Engineer: The target is an HTH marR-type domain-containing protein from Sulfolobaceae.

Target sequence: MDYTLSETAQKLLVALLKKDGVTIRELIDLAEVNNTPALRALEELQKYKLIREERETTFPRRRLIYLTDDGKYVATRIKEIMEVLVKNHPPI

Starting minibinder: MSKAEAFEEILLRVARDLLEDEDEETREIIRMVMRMIIEKGVKNGIPEEARKRVARKIMKIMEERS

Here is the predicted structure of the unmutated complex.
């Protein structure tokens, strides 16, 4: 029916906005999320066509994750609202 | 600009994106973004009055397109 993205999926999108063309392992590390929820979140993102996967043409032919145009739109909106809502808590 | 004002500005911009896009698949994505922004606003303490004000503005925009 109505759907939203899990918090893990949102973290993956924001991480990809900073750097895409990364492996799943690199993405999990960049987003600082747990492995099992990350795999489920990647399925969510693929379902909504917010990411795409490409395999390198040269050895070791890694599988790389990229944002689609829709993924960039979503990630940008998430990043904008997070920056507005949480940045009123200054460090130190 | 206050947290509530920034929330309103972002949400209204997304609402305009929804009204201007004719591709139904893209419109579904934009609707998802609207819901997500609202949820983050609630979770992060945007006052109910501010959320109602934005909702009324969105309704006006949608009615004017009819």
């Amino acid at each position: 029916m109505d759907y939203t993205l899990s918090e893990t999926a949102q973290k993956l999108l924001v991480a990809l906005l900073k750097k895409d063309g990364v492996t799943i392992r690199e993405l999990i590390d960049l987003a600082e999320v747990n492995n099992t929820p990350a795999l489920r979140a990647l399925e969510e993102l693929q379902k909504y066509k917010l990411i795409r996967e490409e395999r390198e043409t040269t050895f070791p032919r890694r599988r790389l994750i990229y944002l689609t145009d829709d993924g960039k739109y979503v990630a940008t909106r998430i990043k904008e609202i997070m920056e507005v809502l949480v940045k009123n808590h200054p460090p130190i | 600009m206050s947290k509530a004002e920034a929330f309103e500005e972002i949400l209204l911009r997304v609402a305009r994106d929804l009204l201007e896009d004719e591709d139904e698949e893209t419109r579904e994505i934009i609707r998802m973004v609207m819901r997500m922004i609202i949820e983050k606003g609630v979770k992060n303490g945007i006052p109910e009055e501010a959320r109602k004000r934005v909702a009324r503005k969105i309704m006006k925009i949608m009615e004017e397109r009819s």

Analyst: All structures and outcomes here are computed predictions, not laboratory measurements.

Engineer: What happens with the binder substitutions Ile10 to Val, Ile30 to Phe and Glu39 to Leu?

Analyst: That variant comes out far behind the starting design in the prediction. Ile10, on the first helix, rests against the target's Glu80, Ile81 and Val84, whereas the shorter valine only grazes Glu80. On the second helix, Phe30 still meets target Tyr73, Leu39 loses glutamate's faint touch on target Thr4, and Ile29 leaves target Leu50. Lost packing may matter, but no substitution can be singled out.

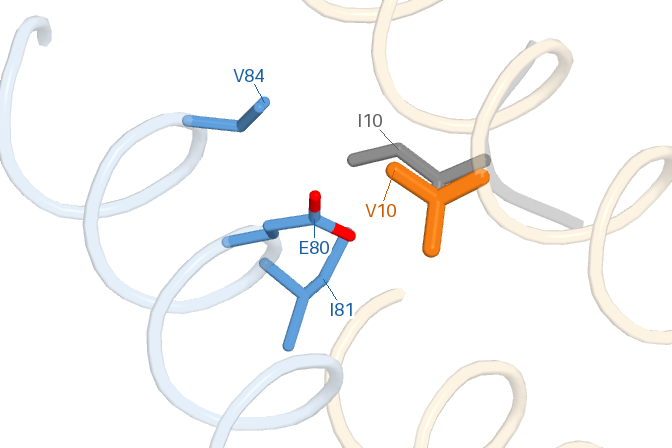
Ile10 to Val beside target Glu80, Ile81 and Val84, with the old side chain gray, the new one orange and target residues blue. In every panel, a dashed line is a polar contact in that particular model; the text counts only contacts that most of the models share.

Engineer: How about Met32 to Gln, on the binder's second helix?

Analyst: It is far less likely to bind, by the model. Met32 lies against the target's Tyr3, Leu5 and Tyr48, and with glutamine the binder has no reliable placement. A polar amide may suit that greasy patch poorly in this arrangement.

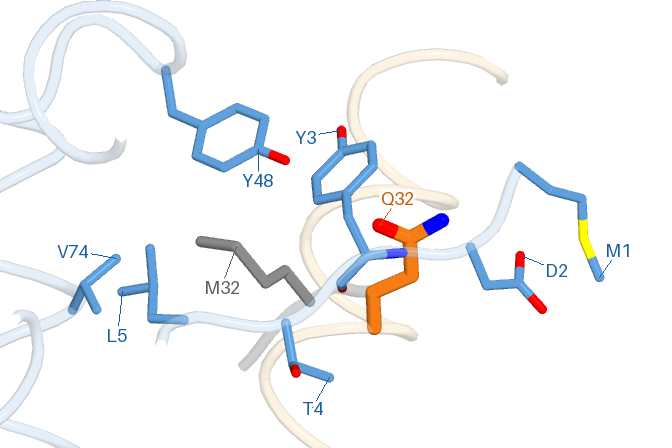
Met32 to Gln, overlaid on the earlier pose, near target Tyr3, Leu5 and Tyr48.

Engineer: And Met32 to Tyr?

Analyst: The variant underperforms badly in silico, and its position on the target is uncertain. A rigid ring may not fit where flexible methionine nestles among the target's Tyr3, Leu5 and Tyr48.

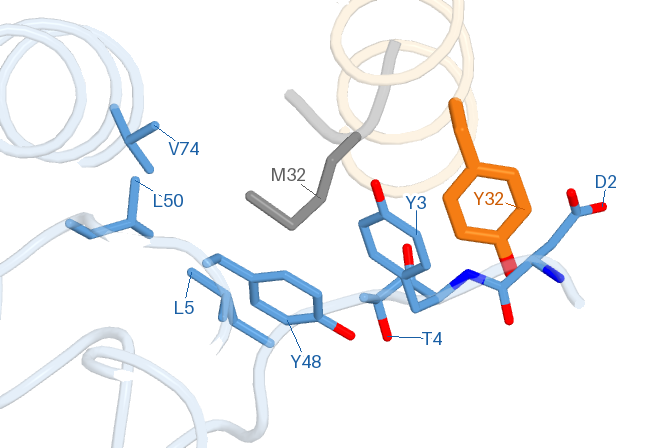
Met32 to Tyr, overlaid on the earlier pose, near target Tyr3, Leu5 and Tyr48.

Engineer: What does Arg35 to Lys do, further along that helix?

Analyst: It comes out about level in the prediction, so the starting design stays. Arginine leans on target Asp2 and hydrogen-bonds to the backbone of target Tyr3, while lysine only brushes Asp2 and Thr4. Binder Phe7 gains contact with target Ile81, and binder Lys3 loses its hydrogen bond to the backbone of target Leu85. The arginine's bond seems dispensable here.

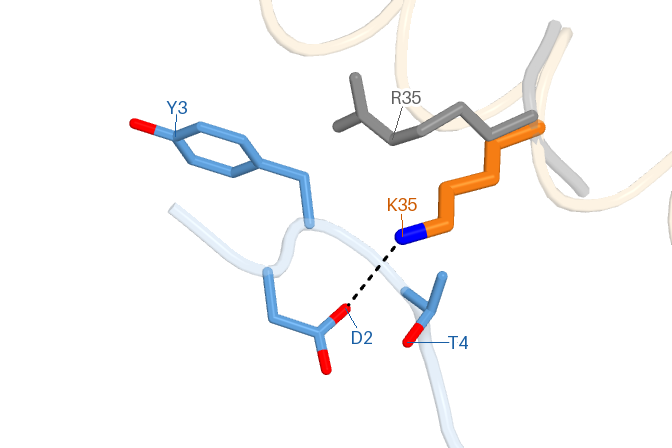
Arg35 to Lys beside target Asp2, Tyr3 and Thr4.

Engineer: What about the binder's Met32 to Ile?

Analyst: By the model, binding becomes much less likely, and no dependable arrangement emerges. Isoleucine is hydrophobic but branches near the backbone, so greasiness alone seems insufficient to replace methionine against the target's Tyr3, Leu5 and Tyr48.

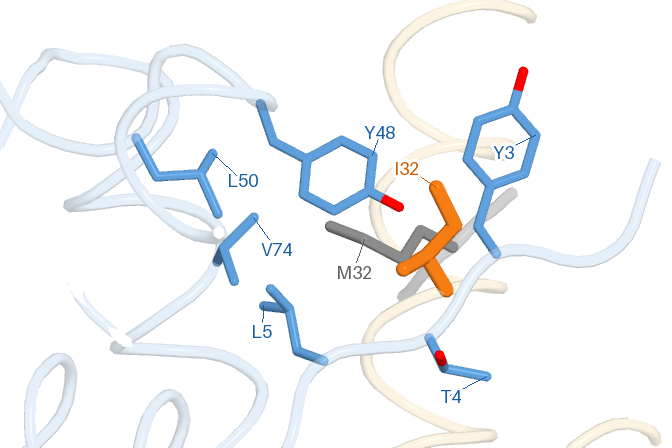
Met32 to Ile near target Tyr3, Leu5 and Tyr48.

Engineer: And the binder's Ile30 to Phe by itself?

Analyst: It falls far behind in the prediction. Ile30 touches target Tyr73, and with phenylalanine the docking is uncertain. This substitution is damaging even without its earlier companions, perhaps because the site prefers isoleucine's compact shape.

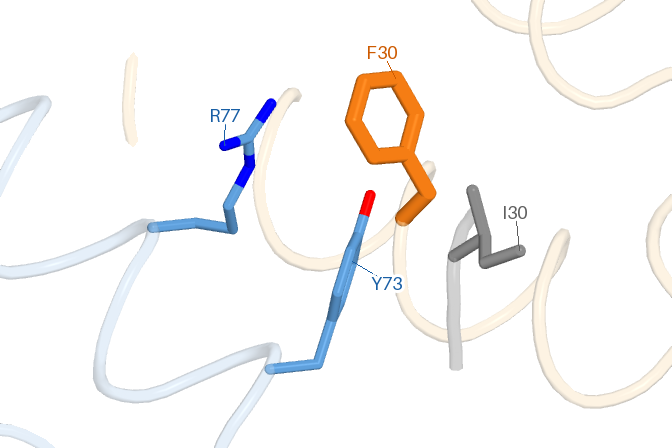
Ile30 to Phe beside target Tyr73 and Arg77.

Engineer: Suppose the second helix takes Ile30 to Met, Val33 to Tyr and Arg35 to Phe.

Analyst: That combination heavily underperforms in silico. Originally Ile30 meets target Tyr73, Val33 sits against target Tyr73, Val74 and Arg77, and Arg35 reaches target Asp2 and Tyr3. The variant cannot be placed reliably. Tyrosine could crowd valine's snug site, but the effects cannot be separated.

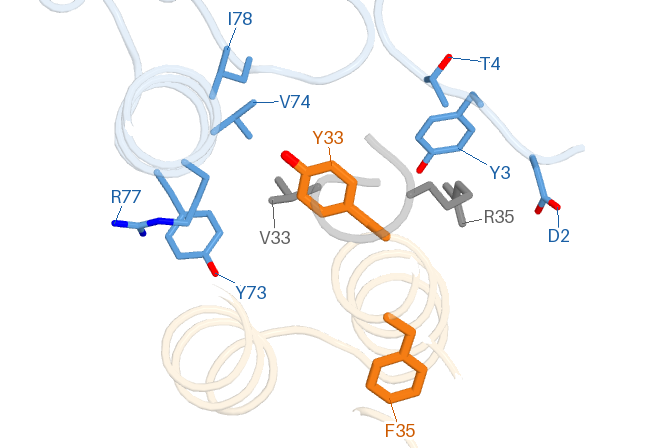
Val33 to Tyr and Arg35 to Phe, overlaid on the earlier pose, with target Asp2, Tyr3, Tyr73, Val74 and Arg77.

Engineer: What about Gly41 to Ala with Asn44 to Tyr, near that helix's end?

Analyst: The pair is more likely to bind, by the model, and becomes the working design. Asn44 reaches only target Leu85, while tyrosine spreads across the target's Met82, Leu85 and Val86. Ala41 skims Leu85 as glycine does, and binder Ile29 loses target Leu50. The ring plausibly covers more hydrophobic surface and alanine may steady the helix, though neither is tested alone.

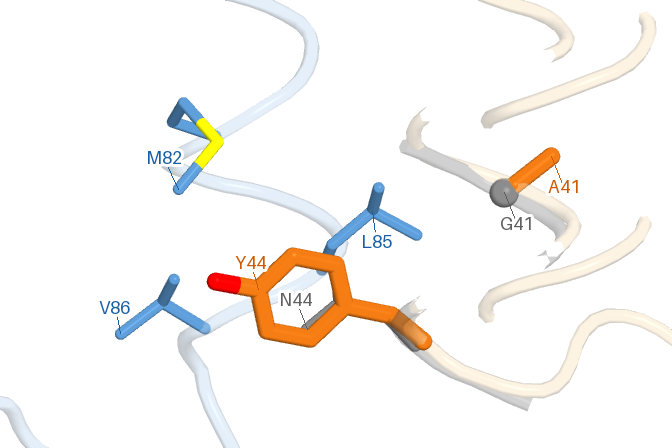
Asn44 to Tyr and Gly41 to Ala beside target Met82, Leu85 and Val86.

Engineer: How does Ile29 to Leu fare on that background?

Analyst: It performs about the same in silico and is not kept. Leucine, on the second helix, retains contact with target Asp70 and adds Val74. Binder Arg35 and Glu39 also settle against target Asp2 and Thr4, respectively. These additions bring no clear predicted benefit.

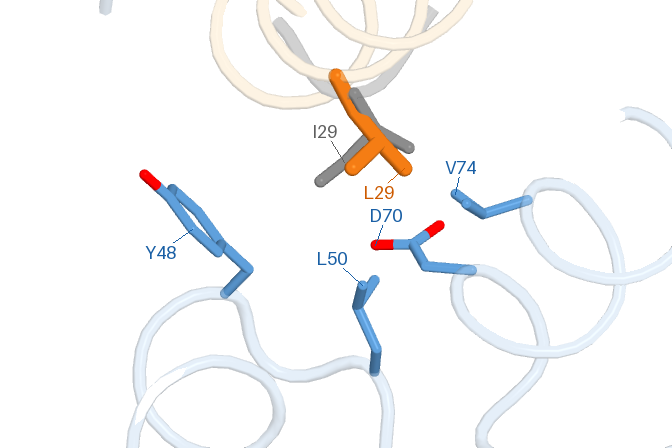
Ile29 to Leu near target Tyr48, Leu50, Asp70 and Val74.

Engineer: And Ile46 to Arg, in the loop after the binder's second helix?

Analyst: The prediction puts it far behind the working design. Ile46 rests on target Leu85, and the arginine variant has no trustworthy placement. A long, charged side chain is probably a poor partner for that leucine.

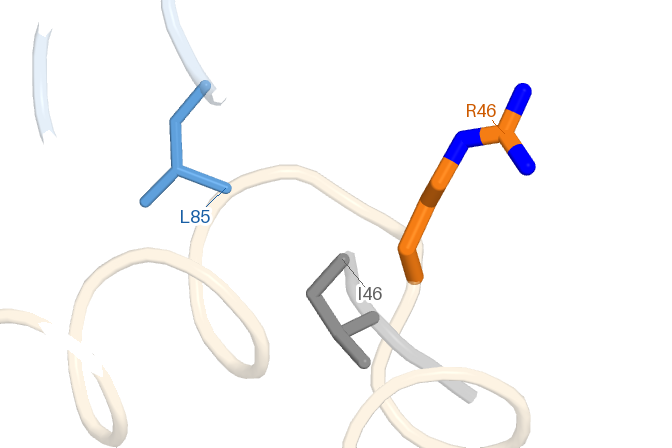
Ile46 to Arg, overlaid on the earlier pose, beside target Leu85.

Engineer: What does Met32 to Tyr do with Ala41 and Tyr44 in the binder?

Analyst: Binding is again far less likely, by the model. Methionine here contacts target Leu5, and tyrosine leaves the complex ill-defined. The changes further along the helix apparently do not make the ring tolerable.

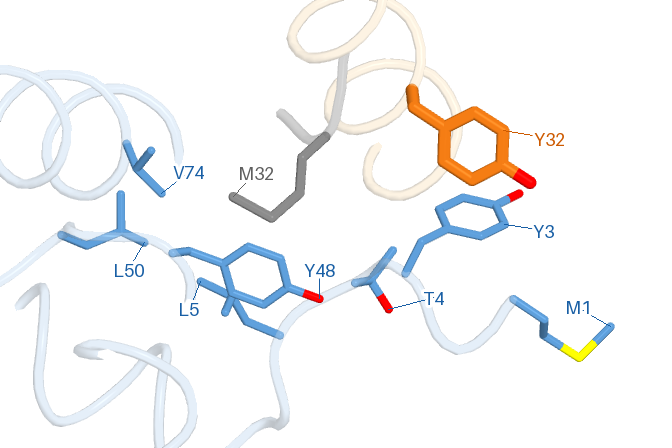
Met32 to Tyr, overlaid on the earlier pose, near target Tyr3, Leu5 and Tyr48.

Engineer: How about Lys3 to His on the first helix, with Glu25 to Tyr on the second?

Analyst: This variant underperforms the working design in silico and is dropped. His3 keeps lysine's hydrogen bond to the backbone of target Leu85 and adds one to that of Val84. Glu25 has no lasting partner, whereas Tyr25 lies against target Tyr48 and hydrogen-bonds to its backbone. Binder Asp21, Thr26 and Ile29 gain contacts too, although binder Tyr44 loses target Met82. The contacts do not readily explain the decline.

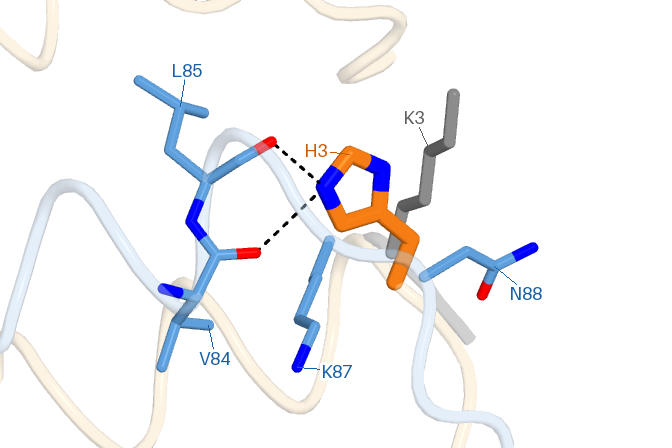
Lys3 to His, with the old binder overlaid on the new pose, near target Val84, Leu85 and Lys87.

Engineer: And the binder's Phe7 to Trp with Val33 to Glu?

Analyst: Together they come out far behind in the prediction, with no credible docking. Phe7, on the first helix, lightly touches target Ile81 and Val84, while Val33 sits against target Tyr73, Val74 and Arg77. Tryptophan may be too bulky, or glutamate costly to bury even near an arginine. Either could be responsible.

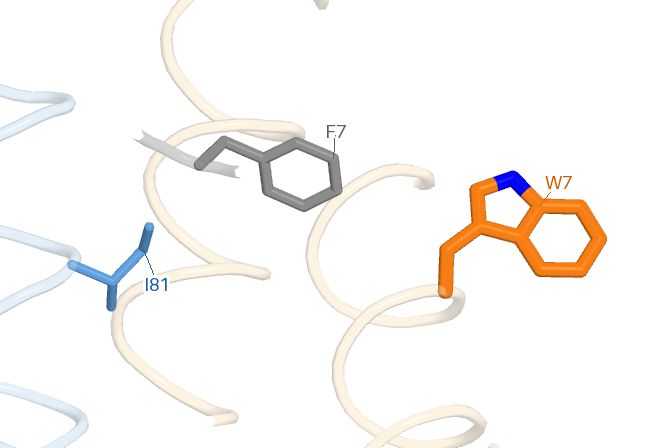
Phe7 to Trp, overlaid on the earlier pose, beside target Ile81.

Engineer: What happens with Glu28 to Leu, on the second helix?

Analyst: It outperforms the working design in silico and takes its place. Glutamate makes no persistent contact, but leucine settles against target Tyr3. Binder Met32 also gains target Tyr3 and Val74, and binder Arg35 gains target Asp2. A nonpolar side chain probably suits the tyrosine ring and helps seat this end of the target.

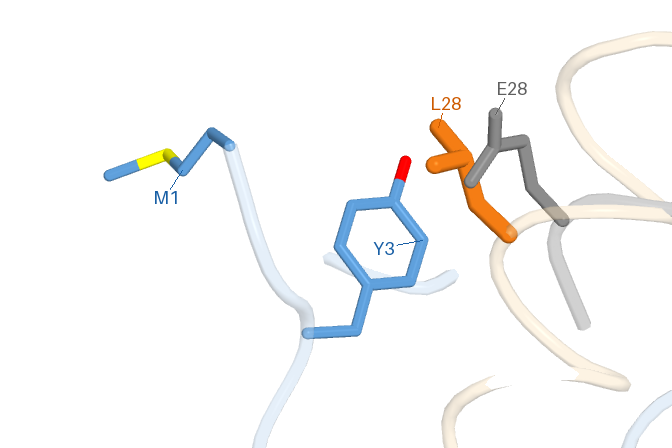
Glu28 to Leu beside target Met1 and Tyr3.

Engineer: What about Met32 to Leu, Lys40 to Met and Ile46 to Leu in the binder?

Analyst: By the model, that variant is much less likely to bind. Leu32 keeps methionine's contacts with target Tyr3, Thr4, Leu5 and Tyr48 but misses Val74. Lys40, on the second helix, forms a salt bridge with target Glu7 and a hydrogen bond to Gln10. Met40 gives these up, lying against target Ile81, Met82 and Leu85. Leu46 loses isoleucine's hold on target Leu85, and binder Lys3, Ile29 and Tyr44 also lose contacts. The missing salt bridge is one suspect among several.

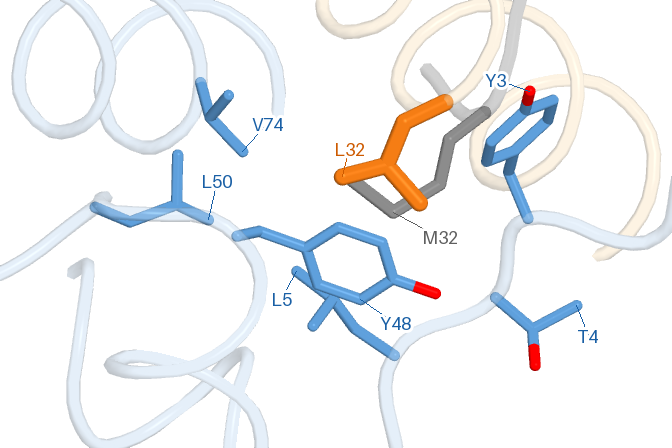
Met32 to Leu among target Tyr3, Thr4, Leu5, Tyr48 and Val74.

Engineer: And the binder's Asp21 to Arg, Met32 to Gln and Val33 to Ile?

Analyst: This set comes out ahead in the prediction and becomes the working design. Asp21, in the loop between the helices, has no stable partner, but arginine forms a salt bridge with target Asp70 and lies against Tyr73. The binder shifts. Gln32 leaves much of methionine's patch, touching target Tyr3 and hydrogen-bonding to the backbone of Asp2. Ile33 meets target Gln10 and Ile78 instead of valine's Tyr73, Val74 and Arg77.

Binder Lys3, Phe7 and Ile10 gain contacts with the target's Lys87 backbone, Leu85 and Val84, respectively, while binder Ala6 loses target Val84 and binder Asp17 loses target Tyr73. Glutamine does badly alone in the starting design, so the shift may be what accommodates it. No single substitution can take the credit.

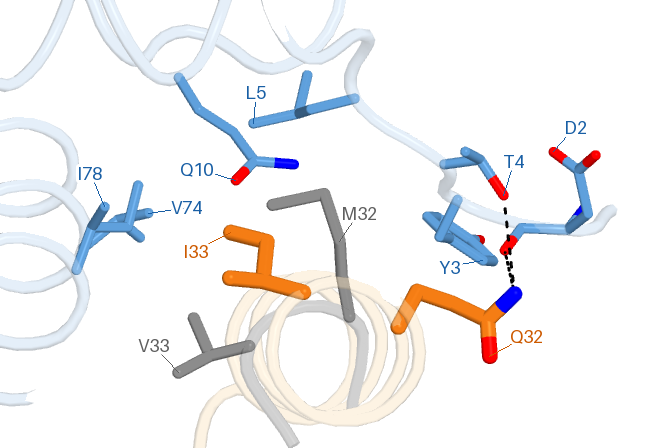
Met32 to Gln and Val33 to Ile near target Asp2, Tyr3, Gln10 and Ile78.

Engineer: Which design is best overall?

Analyst: That last variant, which comes out far ahead of the start in the prediction and has a confidently modelled interface. It carries Asp21 to Arg, Glu28 to Leu, Met32 to Gln, Val33 to Ile, Gly41 to Ala and Asn44 to Tyr.

Final sequence: MSKAEAFEEILLRVARDLLEREDEETRLIIRQIMRMIIEKAVKYGIPEEARKRVARKIMKIMEERS

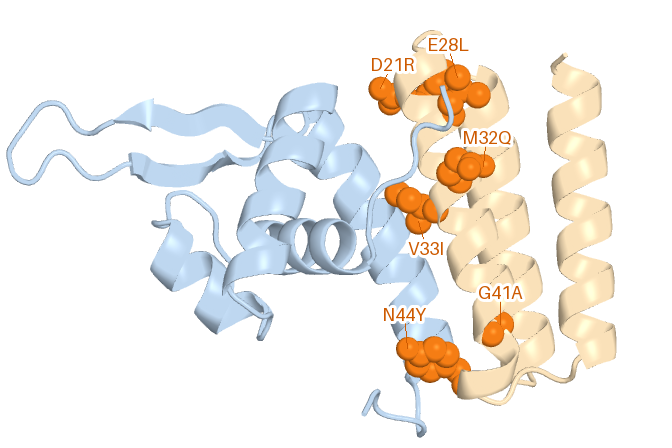
The whole final complex, with the target pale blue, the binder pale orange and side chains that differ from the start as orange spheres.

Engineer: What does this target want from a binder?

Analyst: The predictions favor hydrophobic coverage of the target helix bearing Ile78, Ile81, Met82 and Leu85. Binder Phe7, Ile10, Leu11, Val14, Ile33, Ile37 and Ile46 supply it, with aromatic Tyr44 extending to target Val86 and Pro91. Binder Leu28 and Ile29 give target Tyr3 nonpolar partners, and binder Ile30 sits against target Tyr73, Val74 and Arg77.

Around that core, the favored design pairs positive charges with the target's acidic residues: binder Arg13 with Glu80, Arg21 with Asp70 and Lys40 with Glu7. Binder Lys3 and Gln32 add hydrogen bonds to the target's backbone.

In the binder, the predictions argue against phenylalanine at position 30, arginine at 46, and tyrosine or isoleucine at 32, where glutamine comes out ahead of methionine only alongside other changes. Shortening Ile10, replacing Lys40 and putting tyrosine or glutamate at 33 also look risky, though those appear only in combinations.